Target, a DinB-like domain-containing protein from Bacillaceae: MNKTFQSFSEMTDDIRSLKNEDVHLLIQTVQKDKWSIREIIAHLYGWDRFNLQEMVPLMDDRATLPAFPDHDTHNKKVISELKGKSVYEIIDLFIETRQRLVDELQKMEPKATFKIGTGKREFSNESFTKIFIKHDSHHLQQIRNEL

Starting design, a 69-residue minibinder: NEEDEFDLLLALAFFRGYSIQMLMRVLDFFDDEDEDEEEVVEDMDEDERYFFRELADEFRRLRRRLRRQ

In silico complex, binder last:
Amino acid sequence: MNKTFQSFSEMTDDIRSLKNEDVHLLIQTVQKDKWSIREIIAHLYGWDRFNLQEMVPLMDDRATLPAFPDHDTHNKKVISELKGKSVYEIIDLFIETRQRLVDELQKMEPKATFKIGTGKREFSNESFTKIFIKHDSHHLQQIRNEL
Amino acid sequence: NEEDEFDLLLALAFFRGYSIQMLMRVLDFFDDEDEDEEEVVEDMDEDERYFFRELADEFRRLRRRLRRQ
Repeated sequence: MNKTFQSFSEMTDDIRSLKNEDVHLLIQTVQKDKWSIREIIAHLYGWDRFNLQEMVPLMDDRATLPAFPDHDTHNKKVISELKGKSVYEIIDLFIETRQRLVDELQKMEPKATFKIGTGKREFSNESFTKIFIKHDSHHLQQIRNEL
Repeated sequence: NEEDEFDLLLALAFFRGYSIQMLMRVLDFFDDEDEDEEEVVEDMDEDERYFFRELADEFRRLRRRLRRQ
């Protein structure tokens, strides 16, 4: 497994380790209008689910994938859909979905490229994955700051 | 190299709290030599325009340093 996909997969270890933390730290809202750790994990899961369901099936050489959706609408919908689920259930959903997403991303031909929305930039499965690796790193730092 | 510049731009955008959608707009801006900055920020509010211009200036400075190595 190449280093990029290995790193993307290893995020599941970081998220799984949160099961060892005090549950009150995971569900609390420290500041008004900020996500709890539970909601951050939900957000990560929601993007992985979107990518697995909507982007990966369309990935092919010279394809044009749809634009990413309006982020505020997407994020609110994901968090709302997961209302009533425990943080442990959301962690398990993230791990399962990330594992499937990594498997699917690795199936694409490494030299194949595609565009997203109306943009001109060509992405490979690897450069696409790097976007979400950096997104993970940002949110993982956000999580660690709350622990 | 180009991979380092891509990684740098991703890091700068997420540090400033950009959504994935806004990151895509930033990437498109720096990929298009003819892209007019004023057209890109046209539909942004005042805070978004300010942060976009600050990000663009910082990226240009850091990119020049990377290319000098």

The target's site combines a hydrophobic patch (Trp47, Phe68, Ile116, Phe123, Ile131, Phe132) with histidines (His71, His135, His138) and positively charged side chains (Lys120, Arg121, Lys130, Lys134). The binder meets it with its first two helices and adjoining loops. All structures and binding effects here are computed predictions, not experimental findings. Each variant is built on the parent sequence, meaning the best design so far, and every swap is in the binder.

Problem. Leu27, in the binder's second helix, rests against the target's Arg121 and Phe123. How does L27V change predicted affinity?

Solution. It lowers it, and the parent sequence stays. The variant has no reliable modelled placement on the target. Valine is shorter and less suited to a helix, so it may fail to reach these neighbours.

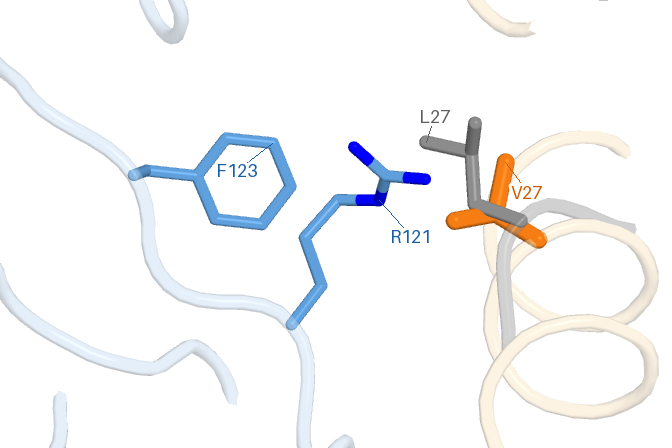
L27V beside target Arg121 and Phe123, with the old side chain in gray, the new one in orange and target residues in blue. These views use one predicted model apiece and draw its polar contacts as dashes; the text follows the consensus of the predictions, so the two can differ.

Problem. Binder Met24, also in the second helix, nestles among the target's Phe68, Ile116 and Phe123. Does M24A cost us any predicted binding?

Solution. Yes, a great deal, and the swap is dropped. No dependable bound structure emerges. Methionine's long, flexible chain can mould itself to a hydrophobic hollow that alanine probably leaves empty.

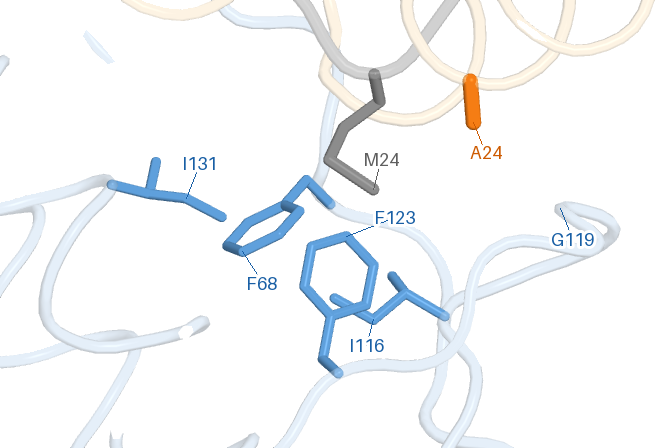
M24A with target Phe68, Ile116, Gly119, Phe123 and Ile131.

Problem. In the second helix, binder Gln21 grazes target Pro69, Asp70 and His71, while binder Asp28 grazes target Gly119, Lys120 and Arg121. I need a binder predicted to be at least as good as the parent sequence. Does Q21T with D28N clear that bar?

Solution. No, it falls short and is set aside. Thr21 hydrogen-bonds to the backbone of target Pro69, but Asn28 only brushes Gly119, and binder Glu3 loses its salt bridge to target Lys130. Removing a negative charge near a basic loop may hurt, though neither swap is tested alone.

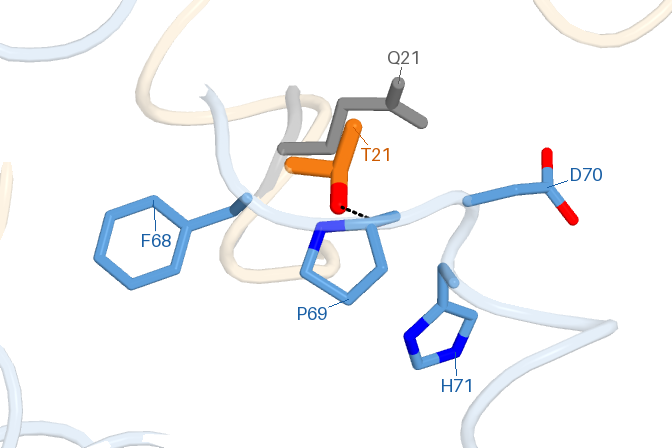
Q21T with target Phe68, Pro69, Asp70 and His71.

Problem. Binder Glu3, in the first helix, forms a salt bridge with target Lys130. Binder Ile20, in the second, lies against target Trp47, Phe68, Phe132 and His135. What verdict would you give E3Y with I20T for predicted binding?

Solution. Very unfavourable: predicted binding drops sharply, and the parent sequence stands. The variant cannot be placed with confidence. Tyrosine gives up a charge pair and threonine brings a hydroxyl into an aromatic pocket, so either could be responsible.

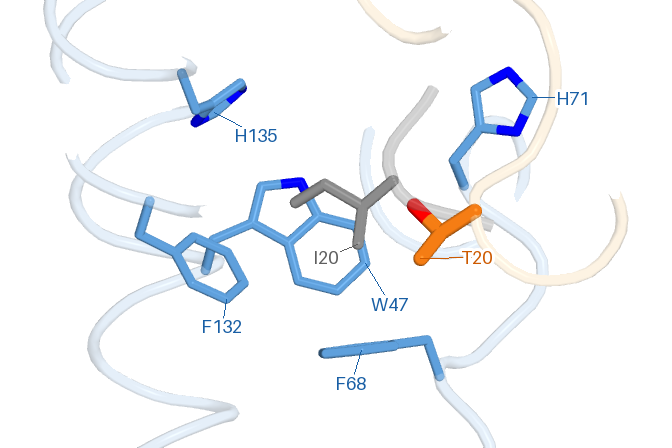
I20T with target Trp47, Phe68, His71, Phe132 and His135.

Problem. Binder Phe14, in the first helix, presses on target Lys134, His135 and His138, with a backbone hydrogen bond to His138. Describe the change in predicted affinity from F14D.

Solution. Predicted affinity falls, so Phe14 stays. Asp14 still touches Lys134 and His138 and forms a salt bridge with Lys134, but the His135 contact and the hydrogen bond are gone. Elsewhere, binder Asp7 replaces Glu3 as the partner of target Lys130, and binder Gln21 bonds to the backbone of target Pro69. The new charge pair apparently cannot make up for the ring's broad surface.

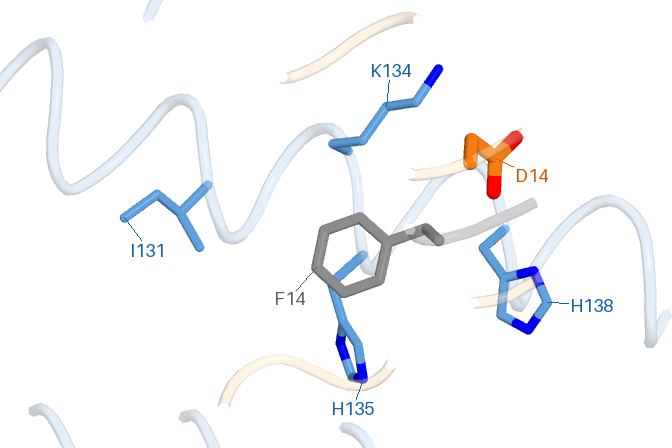
F14D with target Ile131, Lys134, His135 and His138.

Problem. Binder Asp7, in the first helix, only just reaches target Lys130 and Lys134. How does D7E change predicted affinity?

Solution. It raises it, and this variant becomes the parent sequence. Glu7 lies against both lysines and forms a salt bridge with Lys130. The extra methylene group probably carries the same negative charge into better range.

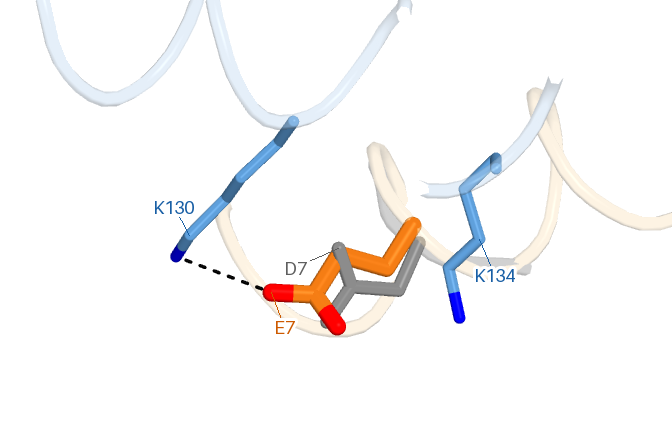
D7E with target Lys130 and Lys134.

Problem. Binder Leu10, in the first helix, sits against target Lys130, Ile131 and Lys134, and binder Gln21 skims target Pro69, Asp70 and His71. Does L10Y with Q21M cost us any predicted binding?

Solution. Yes, the predicted loss is large, and neither swap is kept. No trustworthy complex is obtained. Tyrosine may be too bulky for the space leucine fills between the lysine stems, but the simultaneous loss of glutamine's polar amide prevents assigning blame.

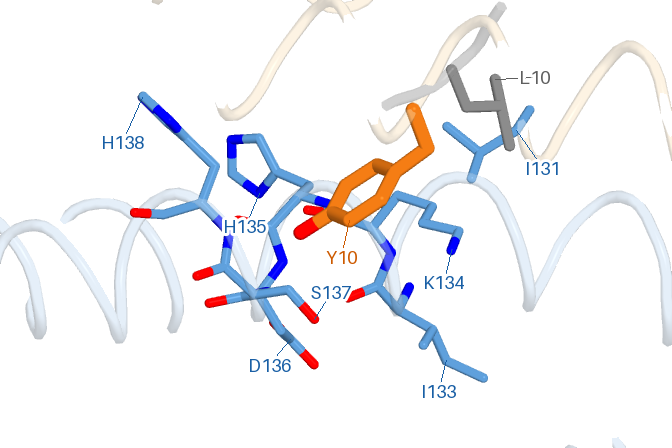
L10Y laid onto the earlier design's pose, with target residues including Ile131, Lys134, His135 and His138.

Problem. Binder Ile20 occupies the pocket lined by target Trp47, Phe68, Phe132 and His135. Is the I20V variant predicted to be at least as good as the parent sequence?

Solution. No, it falls far short, and Ile20 remains. Its position on the target is left uncertain. Valine is one carbon smaller and may fill the pocket less well, which seems to matter in this parent sequence, though it need not in every background.

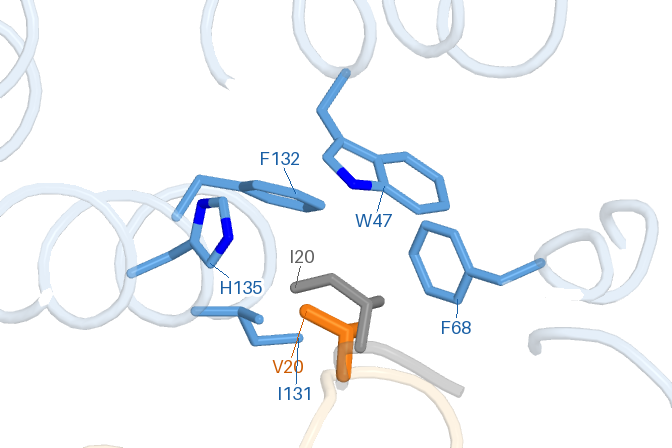
I20V with target Trp47, Phe68, Ile131, Phe132 and His135.

Problem. Binder Glu7 touches target Lys130 and Lys134 and pairs its charge with Lys130. What verdict would you give E7K for predicted binding?

Solution. Strongly unfavourable: predicted binding goes far down, so Glu7 is retained. There is no credible bound arrangement to inspect. A positive charge facing these lysines likely turns attraction into repulsion.

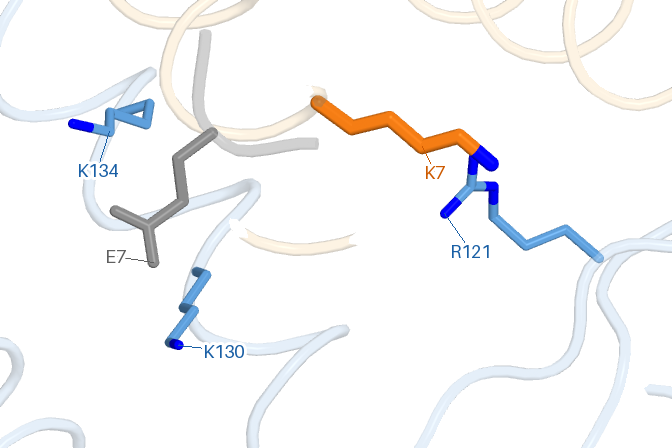
E7K laid onto the earlier design's pose, with target Arg121, Lys130 and Lys134.

Problem. In the first helix, binder Phe6 leans on target Arg121, Phe123 and Ser127. Binder Phe14 covers target Ile131, Lys134, His135 and His138, keeping its backbone bond to His138. Describe the change in predicted affinity from F6L with F14V.

Solution. Predicted affinity falls steeply, and the pair is discarded. The variant finds no convincing fit. Both swaps stay hydrophobic but replace a flat ring with a smaller side chain, which suggests that size or shape matters at one or both positions.

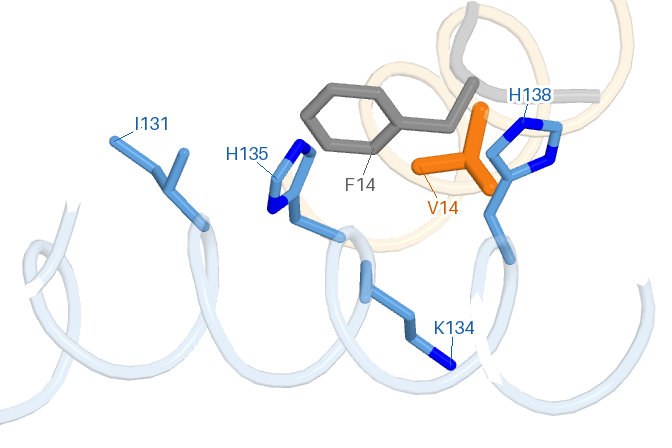
F14V with target Ile131, Lys134, His135 and His138.

Problem. Neither binder Ala11, in the first helix, nor binder Tyr18, in the following loop, makes steady contact with the target. How does A11D with Y18F change predicted affinity?

Solution. It raises it greatly, and both swaps enter the parent sequence. Asp11 meets target Lys134 and forms a salt bridge with it. Phe18 still has no lasting target contact, and binder Leu27 eases away from target Phe123. The new charge pair is the most visible explanation, but an indirect contribution from Y18F cannot be excluded.

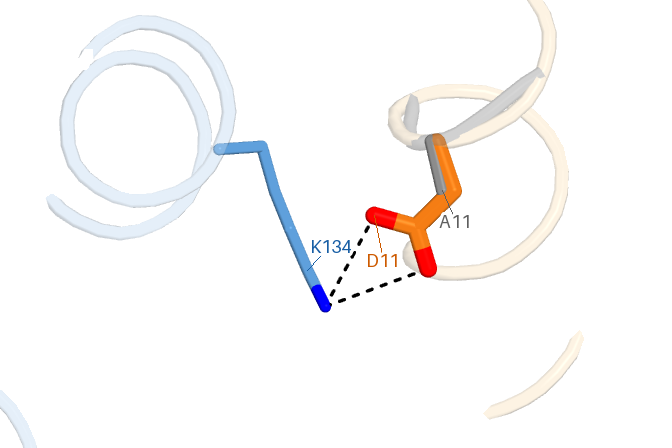
A11D with target Lys134.

Problem. Binder Leu27 now has only glancing contact with target Arg121 and Phe123. Does L27W cost us any predicted binding?

Solution. Yes, much of it, so Leu27 stays. The modelling does not settle on a reliable complex. Tryptophan may crowd this spot, and since valine also fared worse, leucine's intermediate size seems the best fit of those tried.

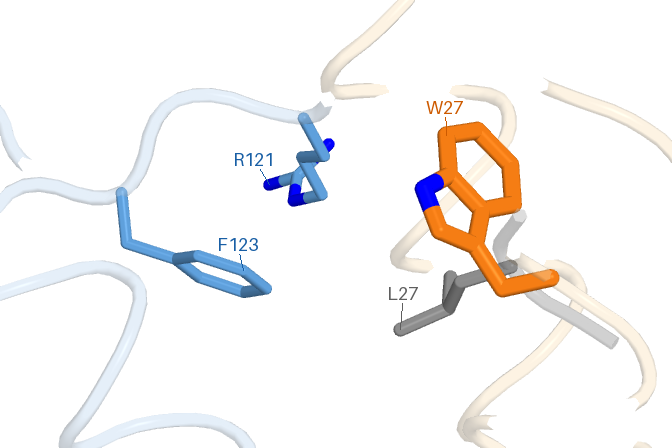
L27W with target Arg121 and Phe123.

Problem. Binder Leu23, in the second helix, lightly brushes target Ile131. I need predicted binding at least equal to that of the parent sequence. Does L23F clear that bar?

Solution. Yes, it surpasses it and becomes the new parent sequence. Phe23 settles against Ile131, probably filling hydrophobic space that leucine left open. Binder Gln21 gains a hydrogen bond to the backbone of target His71, and Leu27 returns to target Phe123. Binder Glu7 loses its close packing with both lysines and a salt bridge it had made to Lys134, but keeps the one to Lys130.

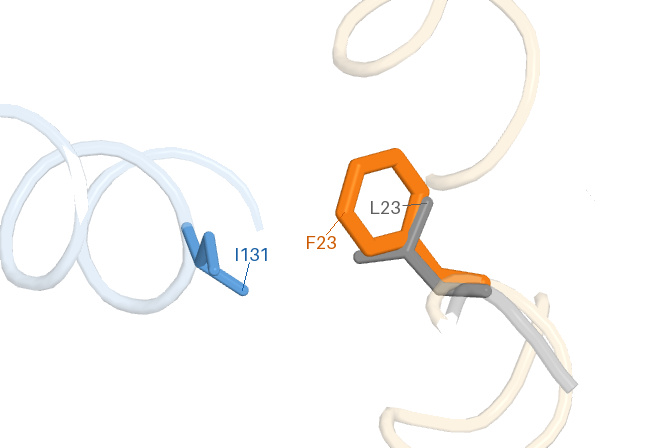
L23F with target Ile131.

Problem. Binder Phe14 now rests on target Ile131, Lys134 and His135, with its backbone bonded to His138. What verdict would you give F14S for predicted binding?

Solution. Unfavourable: predicted binding goes down, and the swap is not kept. Ser14 preserves the backbone hydrogen bond but none of the packing. Binder Phe18 moves onto target Lys134 and His135, and binder Phe6 reaches Ile131, apparently without fully compensating. As with aspartate, a small polar side chain seems a poor substitute for the ring.

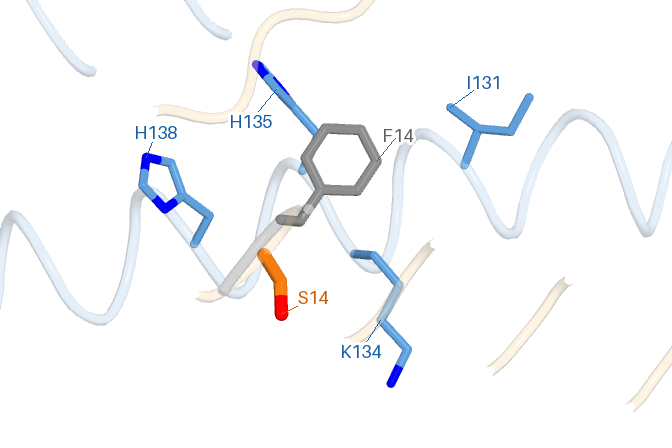
F14S with target Ile131, Lys134, His135 and His138.

Problem. Binder Phe23 sits against target Ile131. Describe the change in predicted affinity from F23N.

Solution. Predicted affinity falls heavily, so Phe23 stays. Asn23 has no steady hold on the target, binder Phe14 loses Ile131, and binder Leu10 loses Lys130. Binder Glu7 and Asp11 draw closer to target Lys134, with Glu7 regaining its salt bridge there. The order of phenylalanine, then leucine, then asparagine suggests that this position rewards hydrophobic bulk.

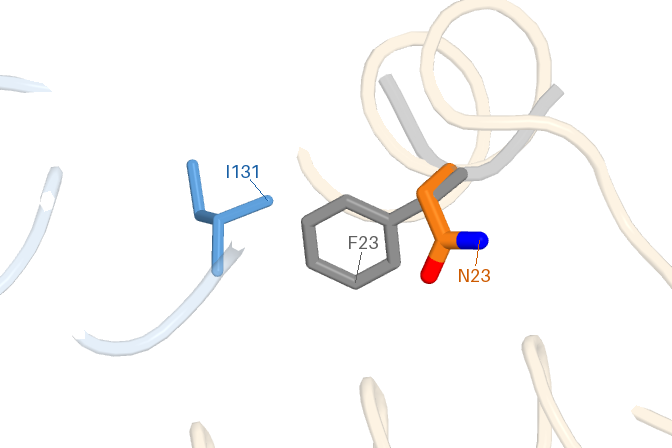
F23N with target Ile131.

Problem. Binder Ile20 still contacts target Trp47, Phe68, Phe132 and His135, while binder Arg25, in the same helix, has no regular target partner. How does I20V with R25K change predicted affinity?

Solution. It leaves it about unchanged, and the parent sequence is retained. Val20 keeps the same neighbours, and Lys25 makes no steady contact. Binder Gln21 now packs against target Trp47 and His71 and shifts its hydrogen bond from the backbone of His71 to that of Pro69. I20V alone caused a large predicted loss earlier, so its cost appears to depend on context. The intervening A11D, Y18F and L23F may cushion it, or R25K may contribute; these variants cannot tell us which.

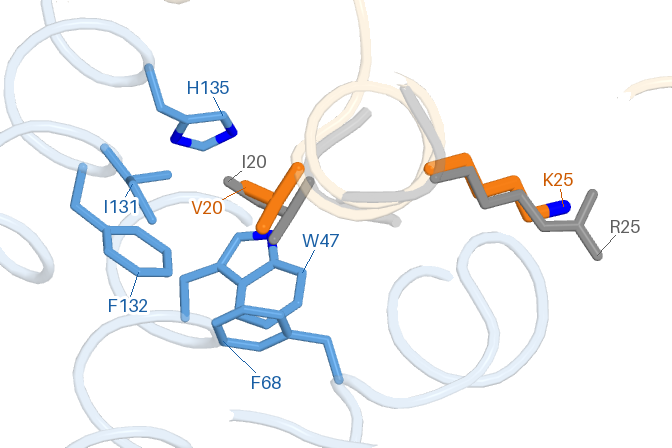
The I20V and R25K variant with target Trp47, Phe68, Ile131, Phe132 and His135.

The best design overall carries D7E, A11D, Y18F and L23F: NEEDEFELLLDLAFFRGFSIQMFMRVLDFFDDEDEDEEEVVEDMDEDERYFFRELADEFRRLRRRLRRQ

It is predicted to bind far better than the starting design, and its interface is modelled with confidence.

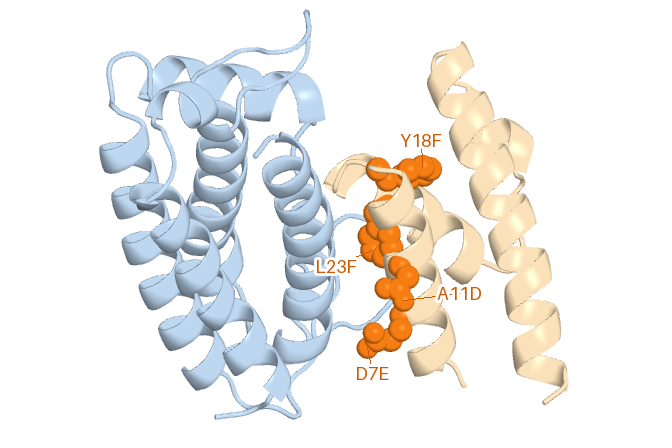
The final complex, with the target in pale blue, the binder in pale orange and side chains that differ from the start as orange spheres.

The predictions favor a well-filled hydrophobic centre. On the binder's second helix, that means isoleucine at 20 for the target's pocket around Trp47, phenylalanine at 23 against Ile131, methionine at 24 among Phe68, Ile116 and Phe123, and leucine at 27 beside Arg121 and Phe123. On the first helix, it means phenylalanine at 14 over Ile131, Lys134 and His135. Binder Phe6 and Leu10 also look worth keeping, although each was changed only alongside another swap.

Around that centre, the predictions favor negative charge: binder Glu3 and Glu7 for target Lys130, Asp11 for Lys134, and the untested Asp31 and Asp32 for Arg121 and Lys120. They argue against positive charge at binder position 7, small polar residues at 14 or 23, alanine at 24, and either valine or tryptophan at 27. Valine at 20 is tolerated in only one of the two settings tried, so isoleucine is the safer choice.